Mutating a minibinder against a Flavobacterium lipocalin family protein

The target is a lipocalin family protein from Flavobacterium.

Target sequence: MKKLVVLFVLAAISFSCSKSDDSVNVTEAKLVGKWYYKTTKVAGETFPYDDHEACGKDYIQFREDGFVVYGDVWDCELFEDVAGVWSISGDKITITEDGVPQTATVTTLNSSTLVVKYKDDYFEDGSEVTIVVTFTRS

Starting binder sequence: MRRPSRRFLRKFSSRYLHSRFNRSLEAFIRRFYEKYQKKGGDLSYEEFEEQALEYLRQQRRFIKRRLQ

In silico complex, binder last:
Amino acid sequence: MKKLVVLFVLAAISFSCSKSDDSVNVTEAKLVGKWYYKTTKVAGETFPYDDHEACGKDYIQFREDGFVVYGDVWDCELFEDVAGVWSISGDKITITEDGVPQTATVTTLNSSTLVVKYKDDYFEDGSEVTIVVTFTRS
Amino acid sequence: MRRPSRRFLRKFSSRYLHSRFNRSLEAFIRRFYEKYQKKGGDLSYEEFEEQALEYLRQQRRFIKRRLQ
């Protein structure tokens, strides 16, 4: 009986080492570069980003020098806009544009995927809506 | 008078609605106005803004109905 409990405890220790809700390890090295819009989830419903052109994709870019750049492709011409500064604190990214900070929680960050979550008065009716934006590296 | 196309207004609206977390609406409209002008558009900023905001309101209403 006691040896079986020890074996169960060792198995439980293994489960404890792989926590199901681990905060994402958000580092500058993982975040830097271009991220292309893929989907936005608004109050539980997912809307695909369908407005990339065949000649190039639209993106947010986190530059190593701390600037945020938006790239929009229109008529196969890239329009870049340097539009703020970014910082990391824990699992959160803050973008400050024109002195106004906006913060999102990173829920996924790996070599291919960035997912951020925030709350917003999306419909401009005073109600807070949860927004989840998914980006791809390519 | 070269009004923004519906395709352009759709791009504007989609980009804003997919990135509200990190960008003011005014900054978004101004940047798209620059693109519009560079492609030969000749509306004033105020005329362009009015059309952009109206299109955005229509898209916001469409999304809200889908969530009912």

All structures here are modelled, and all effects on binding are predicted from those models rather than measured.

Would you expect p.Phe8Leu to help the binder engage the target? Binder Phe8, in helix 1, rests against target Trp74.

Prediction: No, engagement seems unaffected, and the starting design stays. Leucine also rests on Trp74, so this contact apparently does not need an aromatic partner.

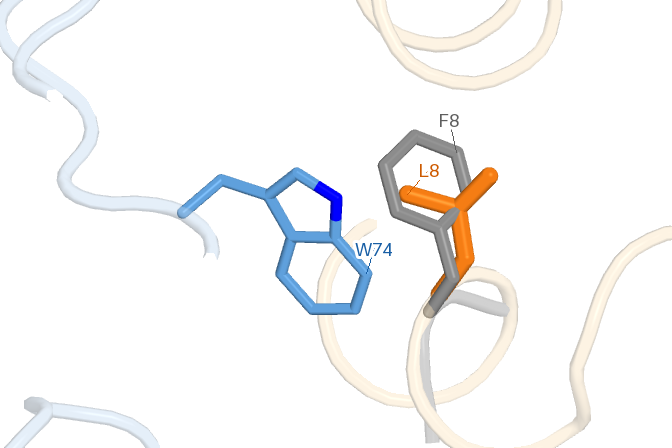
The p.Phe8Leu site beside target Trp74, with the old side chain gray, the new one orange and target residues blue. The close-ups each come from a single predicted structure, whose polar contacts are dashed; the text counts only contacts that most of the models share.

With p.Arg23Met, should the binder hold more tightly or more loosely? Its loop residue Arg23 lies against target Tyr70 and forms a salt bridge with Glu97.

Prediction: Neither; it should bind about as well, so the mutation is dropped. Methionine keeps the Tyr70 contact without the salt bridge, suggesting that this charge pair adds little.

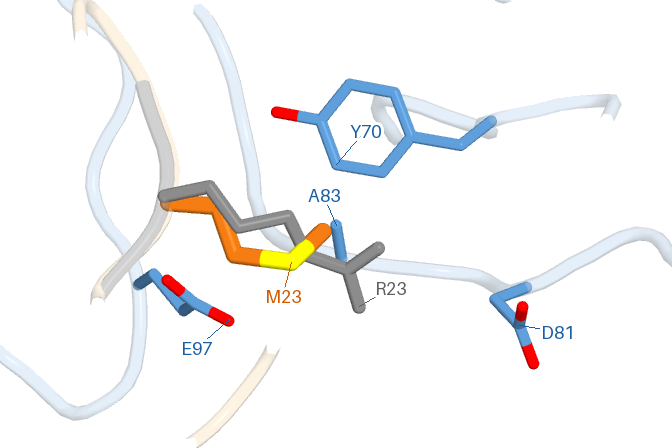
The p.Arg23Met site with target Tyr70, Asp81, Ala83 and Glu97.

Do p.Ser14Asp, p.Leu17Phe, p.Lys64Val and p.Arg66Trp together make a better binder? In helix 1, Ser14 hydrogen-bonds to target Asp51 and Leu17 touches target Tyr122. In helix 3, Lys64 and Arg66 pair with target Asp125 and Glu45 and lean on Phe123 and Phe47, respectively.

Prediction: No, a worse one. Phe17 reaches further, to target Thr40, Val42 and Phe47, but Val64 and Trp66 make no lasting contact, and Asp14 sits near the similarly charged target Asp51. Repulsion and lost salt bridges probably outweigh the added packing.

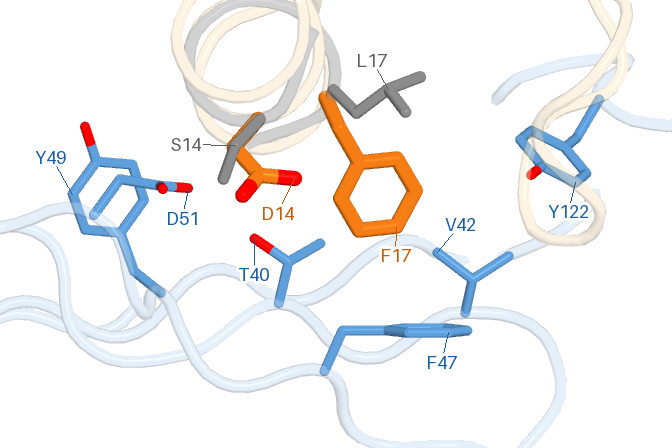
The p.Leu17Phe and p.Ser14Asp sites with target Thr40, Phe47, Asp51 and Tyr122.

Could p.Arg20Ser cost the binder some of its predicted grip? Its loop residue Arg20 forms a salt bridge with target Asp120.

Prediction: No, the modelled grip tightens, and this mutant becomes the best design so far. Serine gives up the salt bridge and only grazes target Tyr118, so the contacts do not explain the gain. A small side chain may let the loop settle more easily.

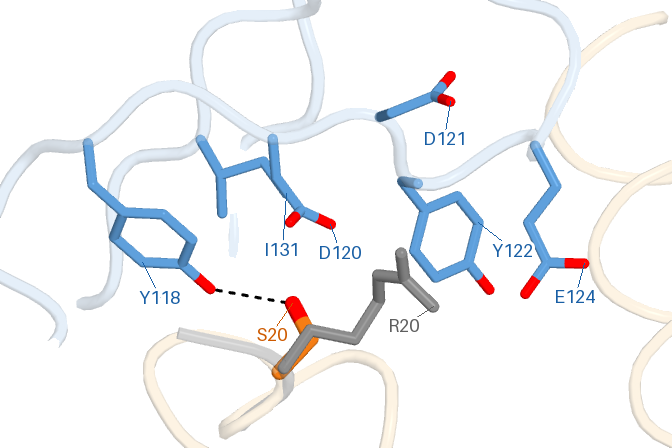
The p.Arg20Ser site with target Tyr118, Asp120 and Tyr122.

Would you expect p.Ser14Arg, p.Ser20Arg, p.Asn22Ala and p.Leu67Ile to help? Binder Ser14 bonds to target Asp51, while Ser20 and Asn22 brush target Tyr118 and Gln102. Leu67, in helix 3, covers target Val42, Ala43, Glu45 and Phe123.

Prediction: No, they should hinder engagement. Arg14 and Arg20 pair with target Asp50 and Asp120, and Ala22 meets target Ile95. However, the Asp51 bond disappears, and Ile67 misses target Val42 and Phe123. Undoing the helpful serine at position 20 likely contributes.

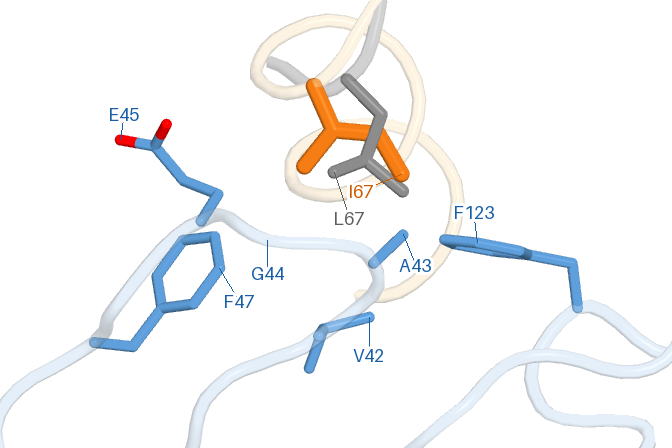
The p.Leu67Ile site with target Val42, Ala43, Glu45 and Phe123.

Should a mutant with p.Arg7Tyr, p.Leu17Val, p.Phe21Tyr and p.Lys39Met bind more tightly or more loosely than the best design so far? In helix 1, Arg7 pairs with target Glu53 and Asp75, and Leu17 touches target Thr40, Phe47 and Tyr122. Loop residue Phe21 meets target Ile95 and Ala104, while Lys39, in helix 2, pairs with target Glu77.

Prediction: Far more loosely. Those salt bridges vanish, although Tyr7 hydrogen-bonds to target Glu53, and Val17 hardly reaches the target. Tyr21 bonds to target Tyr70 and Glu97 but leaves Ala104. Lost charge pairing and lost nonpolar contact may both matter.

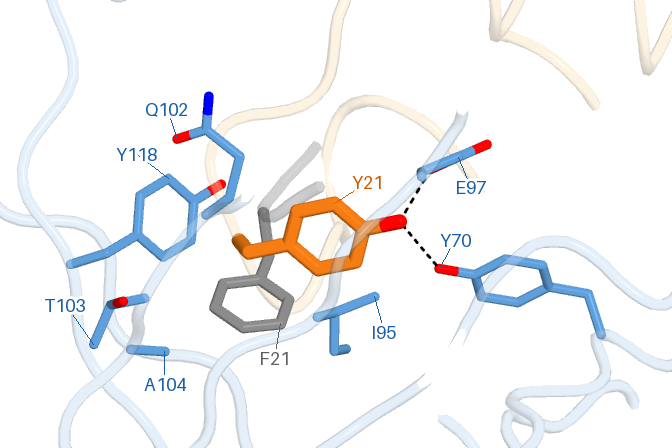
The p.Phe21Tyr site with target Tyr70, Ile95, Glu97 and Ala104.

Do p.Ser5Val, p.Lys11Tyr, p.Ser20Trp and p.Arg60Asn improve the binder? Its loop residues Ser5 and Ser20 skim target Trp74 and Tyr118. Lys11, in helix 1, pairs with target Asp58 and bonds to the backbone of Asp51 and Val73. Arg60, in helix 3, pairs with target Glu124 and bonds to the Tyr122 backbone.

Prediction: No, they make it worse. Trp20 nestles among target Ile60, Phe62, Ile95, Phe135 and their nonpolar neighbours, while Val5 finds no stable partner. Tyr11 hydrogen-bonds to target Asp58, but neither it nor Asn60 can form a salt bridge, a loss that may outweigh the new packing.

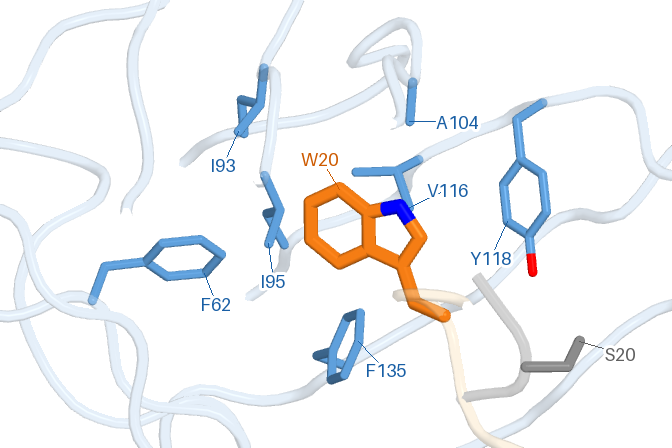
The p.Ser20Trp site with target Phe62, Ile95, Tyr118 and Phe135, the old binder overlaid on the new pose.

Could p.Ala27Asn weaken the predicted grip? Binder Ala27, in helix 2, only just reaches target Glu97.

Prediction: No, the modelled grip stays as before, and alanine is retained. Asn27 adds a hydrogen bond to target Asp98, which may merely replace bonds to water.

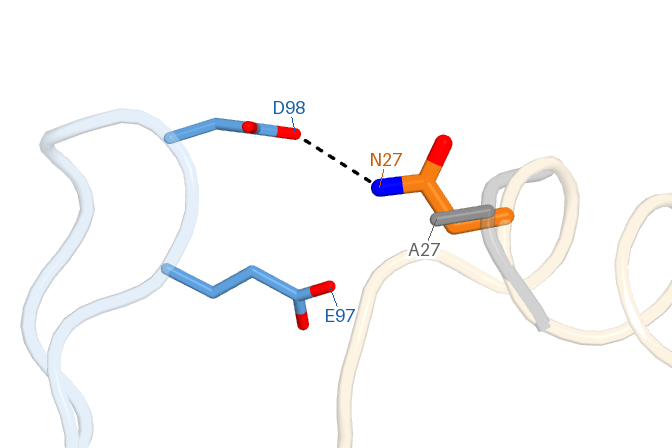
The p.Ala27Asn site with target Glu97 and Asp98.

Would you expect p.Arg23Thr to aid engagement? In the best design so far, Arg23 makes only glancing contact with target Glu97.

Prediction: No, engagement seems unchanged, and this mutant is set aside. Thr23 hydrogen-bonds to target Glu97, and its loop neighbours gain bonds too. Contacts lost elsewhere with target Phe47 and Tyr122 may offset these.

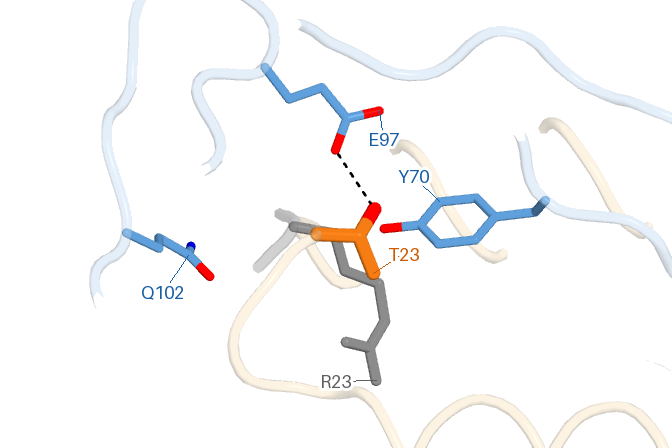
The p.Arg23Thr site with target Tyr70, Glu97 and Gln102.

Is p.Leu67Val expected to tighten or loosen binding? Binder Leu67 sits against target Val42, Ala43, Glu45 and Phe123.

Prediction: Neither, so the best design so far stands. Valine covers the same patch plus target Phe47, suggesting that a shorter nonpolar side chain suffices.

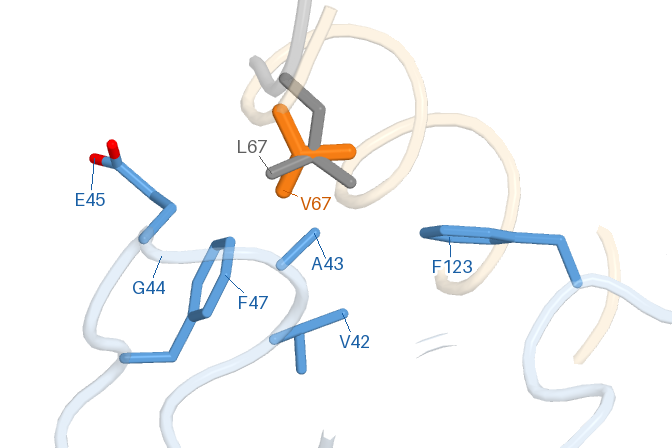
The p.Leu67Val site with target Val42, Glu45, Phe47 and Phe123.

Does combining p.Arg15Leu, p.Asn22Ala, p.Arg23Thr and p.Leu67Val make a better binder? Arg15, in helix 1, lies along target Tyr37 and Tyr49, bonding to Tyr37 and pairing with Asp72. Binder Asn22 and Arg23 graze target Gln102 and Glu97, and binder Leu67 covers the patch just described.

Prediction: Yes, it does, and all four mutations are carried forward. Leu15 keeps the packing without the polar bonds. Ala22 touches target Ile95 and bonds through its own backbone to target Tyr70, while Thr23 bonds to target Glu97 and Gln102. Val67 keeps most of its patch. A better-seated loop is a plausible cause, but no single mutation can take the credit, and the last two were each neutral alone.

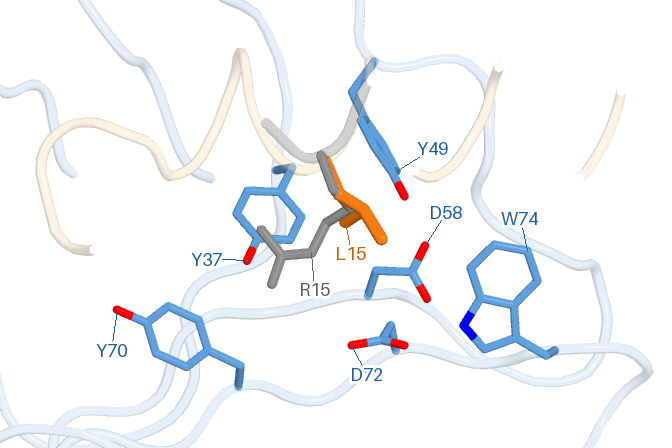
The p.Arg15Leu site with target Tyr37, Tyr49 and Asp72.

Could p.Ala27Val, p.Arg31Tyr, p.Phe32Glu and p.Lys35Leu, all in helix 2, cost some predicted grip? Ala27 skims target Glu97 and Asp98, and Phe32 rests on target Trp74. Arg31 pairs with target Glu97, and Lys35 with target Asp72 and Asp81.

Prediction: Yes, the modelled grip loosens greatly. The binder shifts, Tyr31 scarcely reaches target Phe79, and the other new residues hold no contact. Removing positive charges and adding a negative one probably suits this acidic surface poorly.

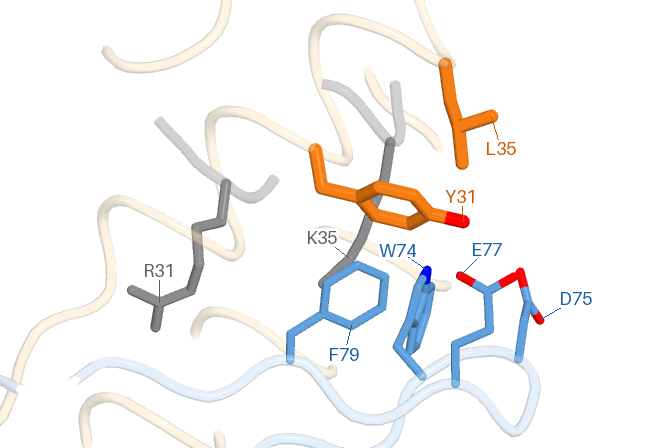
The p.Arg31Tyr and p.Lys35Leu sites with target Trp74, Asp75, Glu77 and Phe79, the old binder overlaid on the new pose.

Would you expect p.Arg7His, p.Phe21Trp, p.Phe32Tyr and p.Arg60Glu to help? Binder Arg7 now just brushes target Glu53, and Phe21 sits among target Ile60, Val116, Tyr118 and Phe135. Binder Phe32 touches target Trp74, and Arg60 pairs with target Glu124.

Prediction: No, they should hinder engagement severely. The binder docks differently, with His7 by target Tyr49, Trp21 and Tyr32 on target Trp74, and Glu60 near the like charge of target Asp98. Tryptophan may fit the old pocket poorly, or the charge reversal may disfavor the old pose.

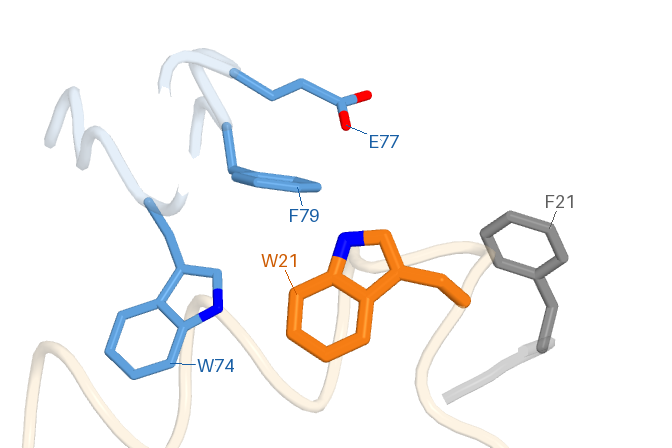
The p.Phe21Trp site with target Trp74, Glu77 and Phe79, the old binder overlaid on the new pose.

Should p.Ser14Gln, p.Leu15Arg, p.Lys35Ile and p.Glu49Arg give tighter or looser predicted binding? Binder Ser14 bonds to target Asp51, Leu15 touches target Tyr37, Tyr49 and Asp72, and binder Lys35 pairs with target Asp72 and Asp81. Binder Glu49, in helix 3, has no regular target partner.

Prediction: Neither; the mutant should bind about as well and is not adopted. Gln14 and Ile35 keep only packing contacts, and Arg49 stays clear of the target. Binder Arg15 and Arg31 both pair with target Asp72, perhaps standing in for the lysine.

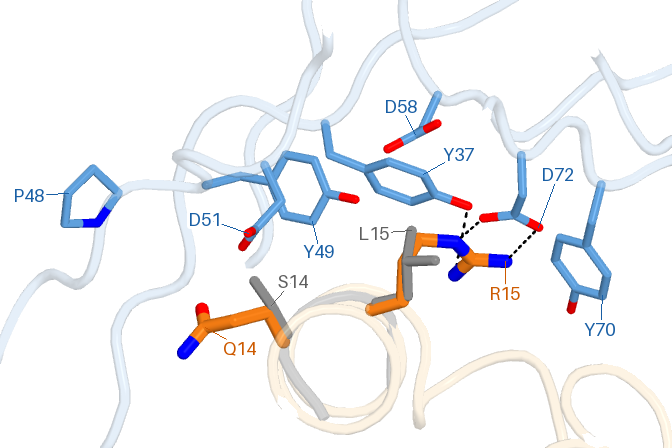
The p.Leu15Arg and p.Ser14Gln sites with target Tyr37, Tyr49, Asp51 and Asp72.

Do p.Ser14Gln, p.Ser20Asn, p.Lys35Ile and p.Arg66Ala make a better binder? Ser14 and Ser20 hydrogen-bond to target Asp51 and Tyr118, respectively. Binder Lys35 pairs with target Asp72 and Asp81, and Arg66 with target Glu45.

Prediction: No, a far worse one. The binder cannot be placed reliably, so there are no new contacts to interpret. The two mutations shared with the previous mutant were tolerated there, which casts suspicion on Asn20, Ala66, or losing Lys35 without Arg15 to compensate.

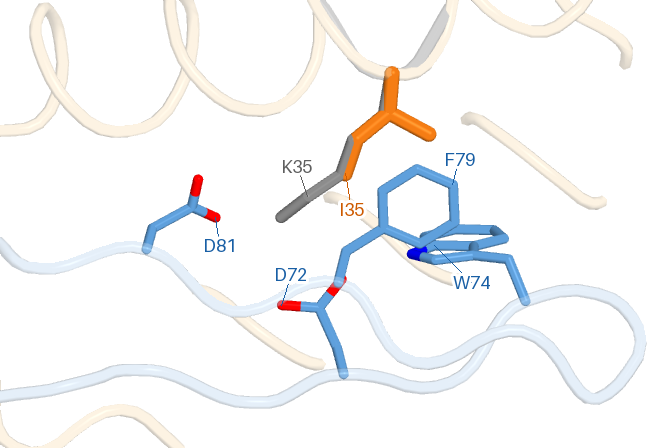
The p.Lys35Ile site with target Asp72, Trp74, Phe79 and Asp81, the mutant overlaid on the earlier design's pose.

Could p.Leu15Arg, p.Ser20Arg, p.Thr23Arg and p.Val67Leu reduce the predicted grip? Binder Leu15 lies on target Tyr37 and Tyr49, and Val67 on target Ala43, Glu45 and Phe123. In the binder's loop, Ser20 bonds to target Tyr118, and Thr23 to target Glu97 and Gln102.

Prediction: Yes, the modelled grip loosens. The arginines form salt bridges with target Asp72, Asp120, Asp81 and Glu97, and Leu67 matches valine's contacts. Yet binder Phe21 loses target Ile60 and Ala22 loses target Ile95, suggesting that long side chains unseat the loop.

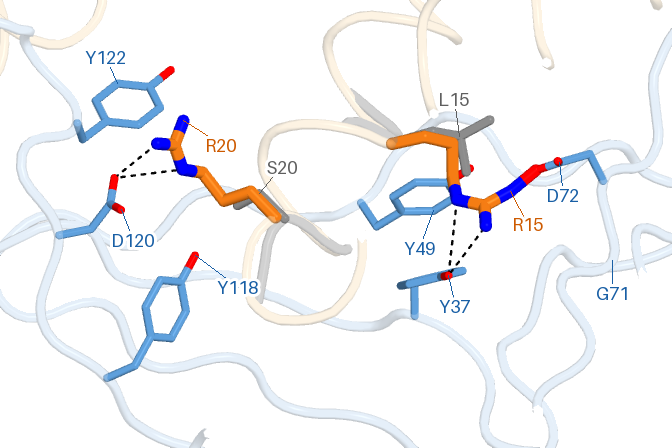
The p.Leu15Arg and p.Ser20Arg sites with target Tyr37, Asp72, Tyr118 and Asp120.

The best design overall carries p.Arg15Leu, p.Arg20Ser, p.Asn22Ala, p.Arg23Thr and p.Leu67Val. It is predicted to bind far better than the starting design, with a confidently modelled interface.

Final binder sequence: MRRPSRRFLRKFSSLYLHSSFATSLEAFIRRFYEKYQKKGGDLSYEEFEEQALEYLRQQRRFIKRRVQ

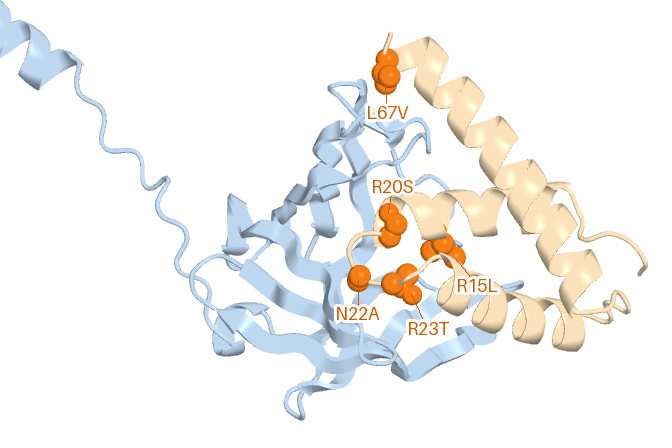
The whole final complex, with the target pale blue, the binder pale orange and side chains that differ from the start as orange spheres.

Against this target, the predictions favor a binder loop with small residues at 20, 22 and 23 around Phe21, which fits among target Ile60, Val116, Tyr118 and Phe135. Serine at 20 has the clearest support, having helped on its own. They also favor keeping positive side chains opposite the target's acids: binder Lys11 at Asp58, Arg31 at Glu97, Lys35 at Asp72 and Asp81, Arg60 at Glu124, Lys64 at Asp125 and Arg66 at Glu45.

The packing positions seem more forgiving. Phenylalanine or leucine serves at binder position 8 against target Trp74, leucine or arginine at 15 against target Tyr37 and Tyr49, and leucine or valine at 67 against target Phe123.

The predictions disfavor arginine at binder position 20, despite its salt bridge. With less certainty, because the mutations came in groups, they also disfavor enlarging Phe21, putting acidic residues at 14, 32 or 60, and removing several positive charges from the helices at once.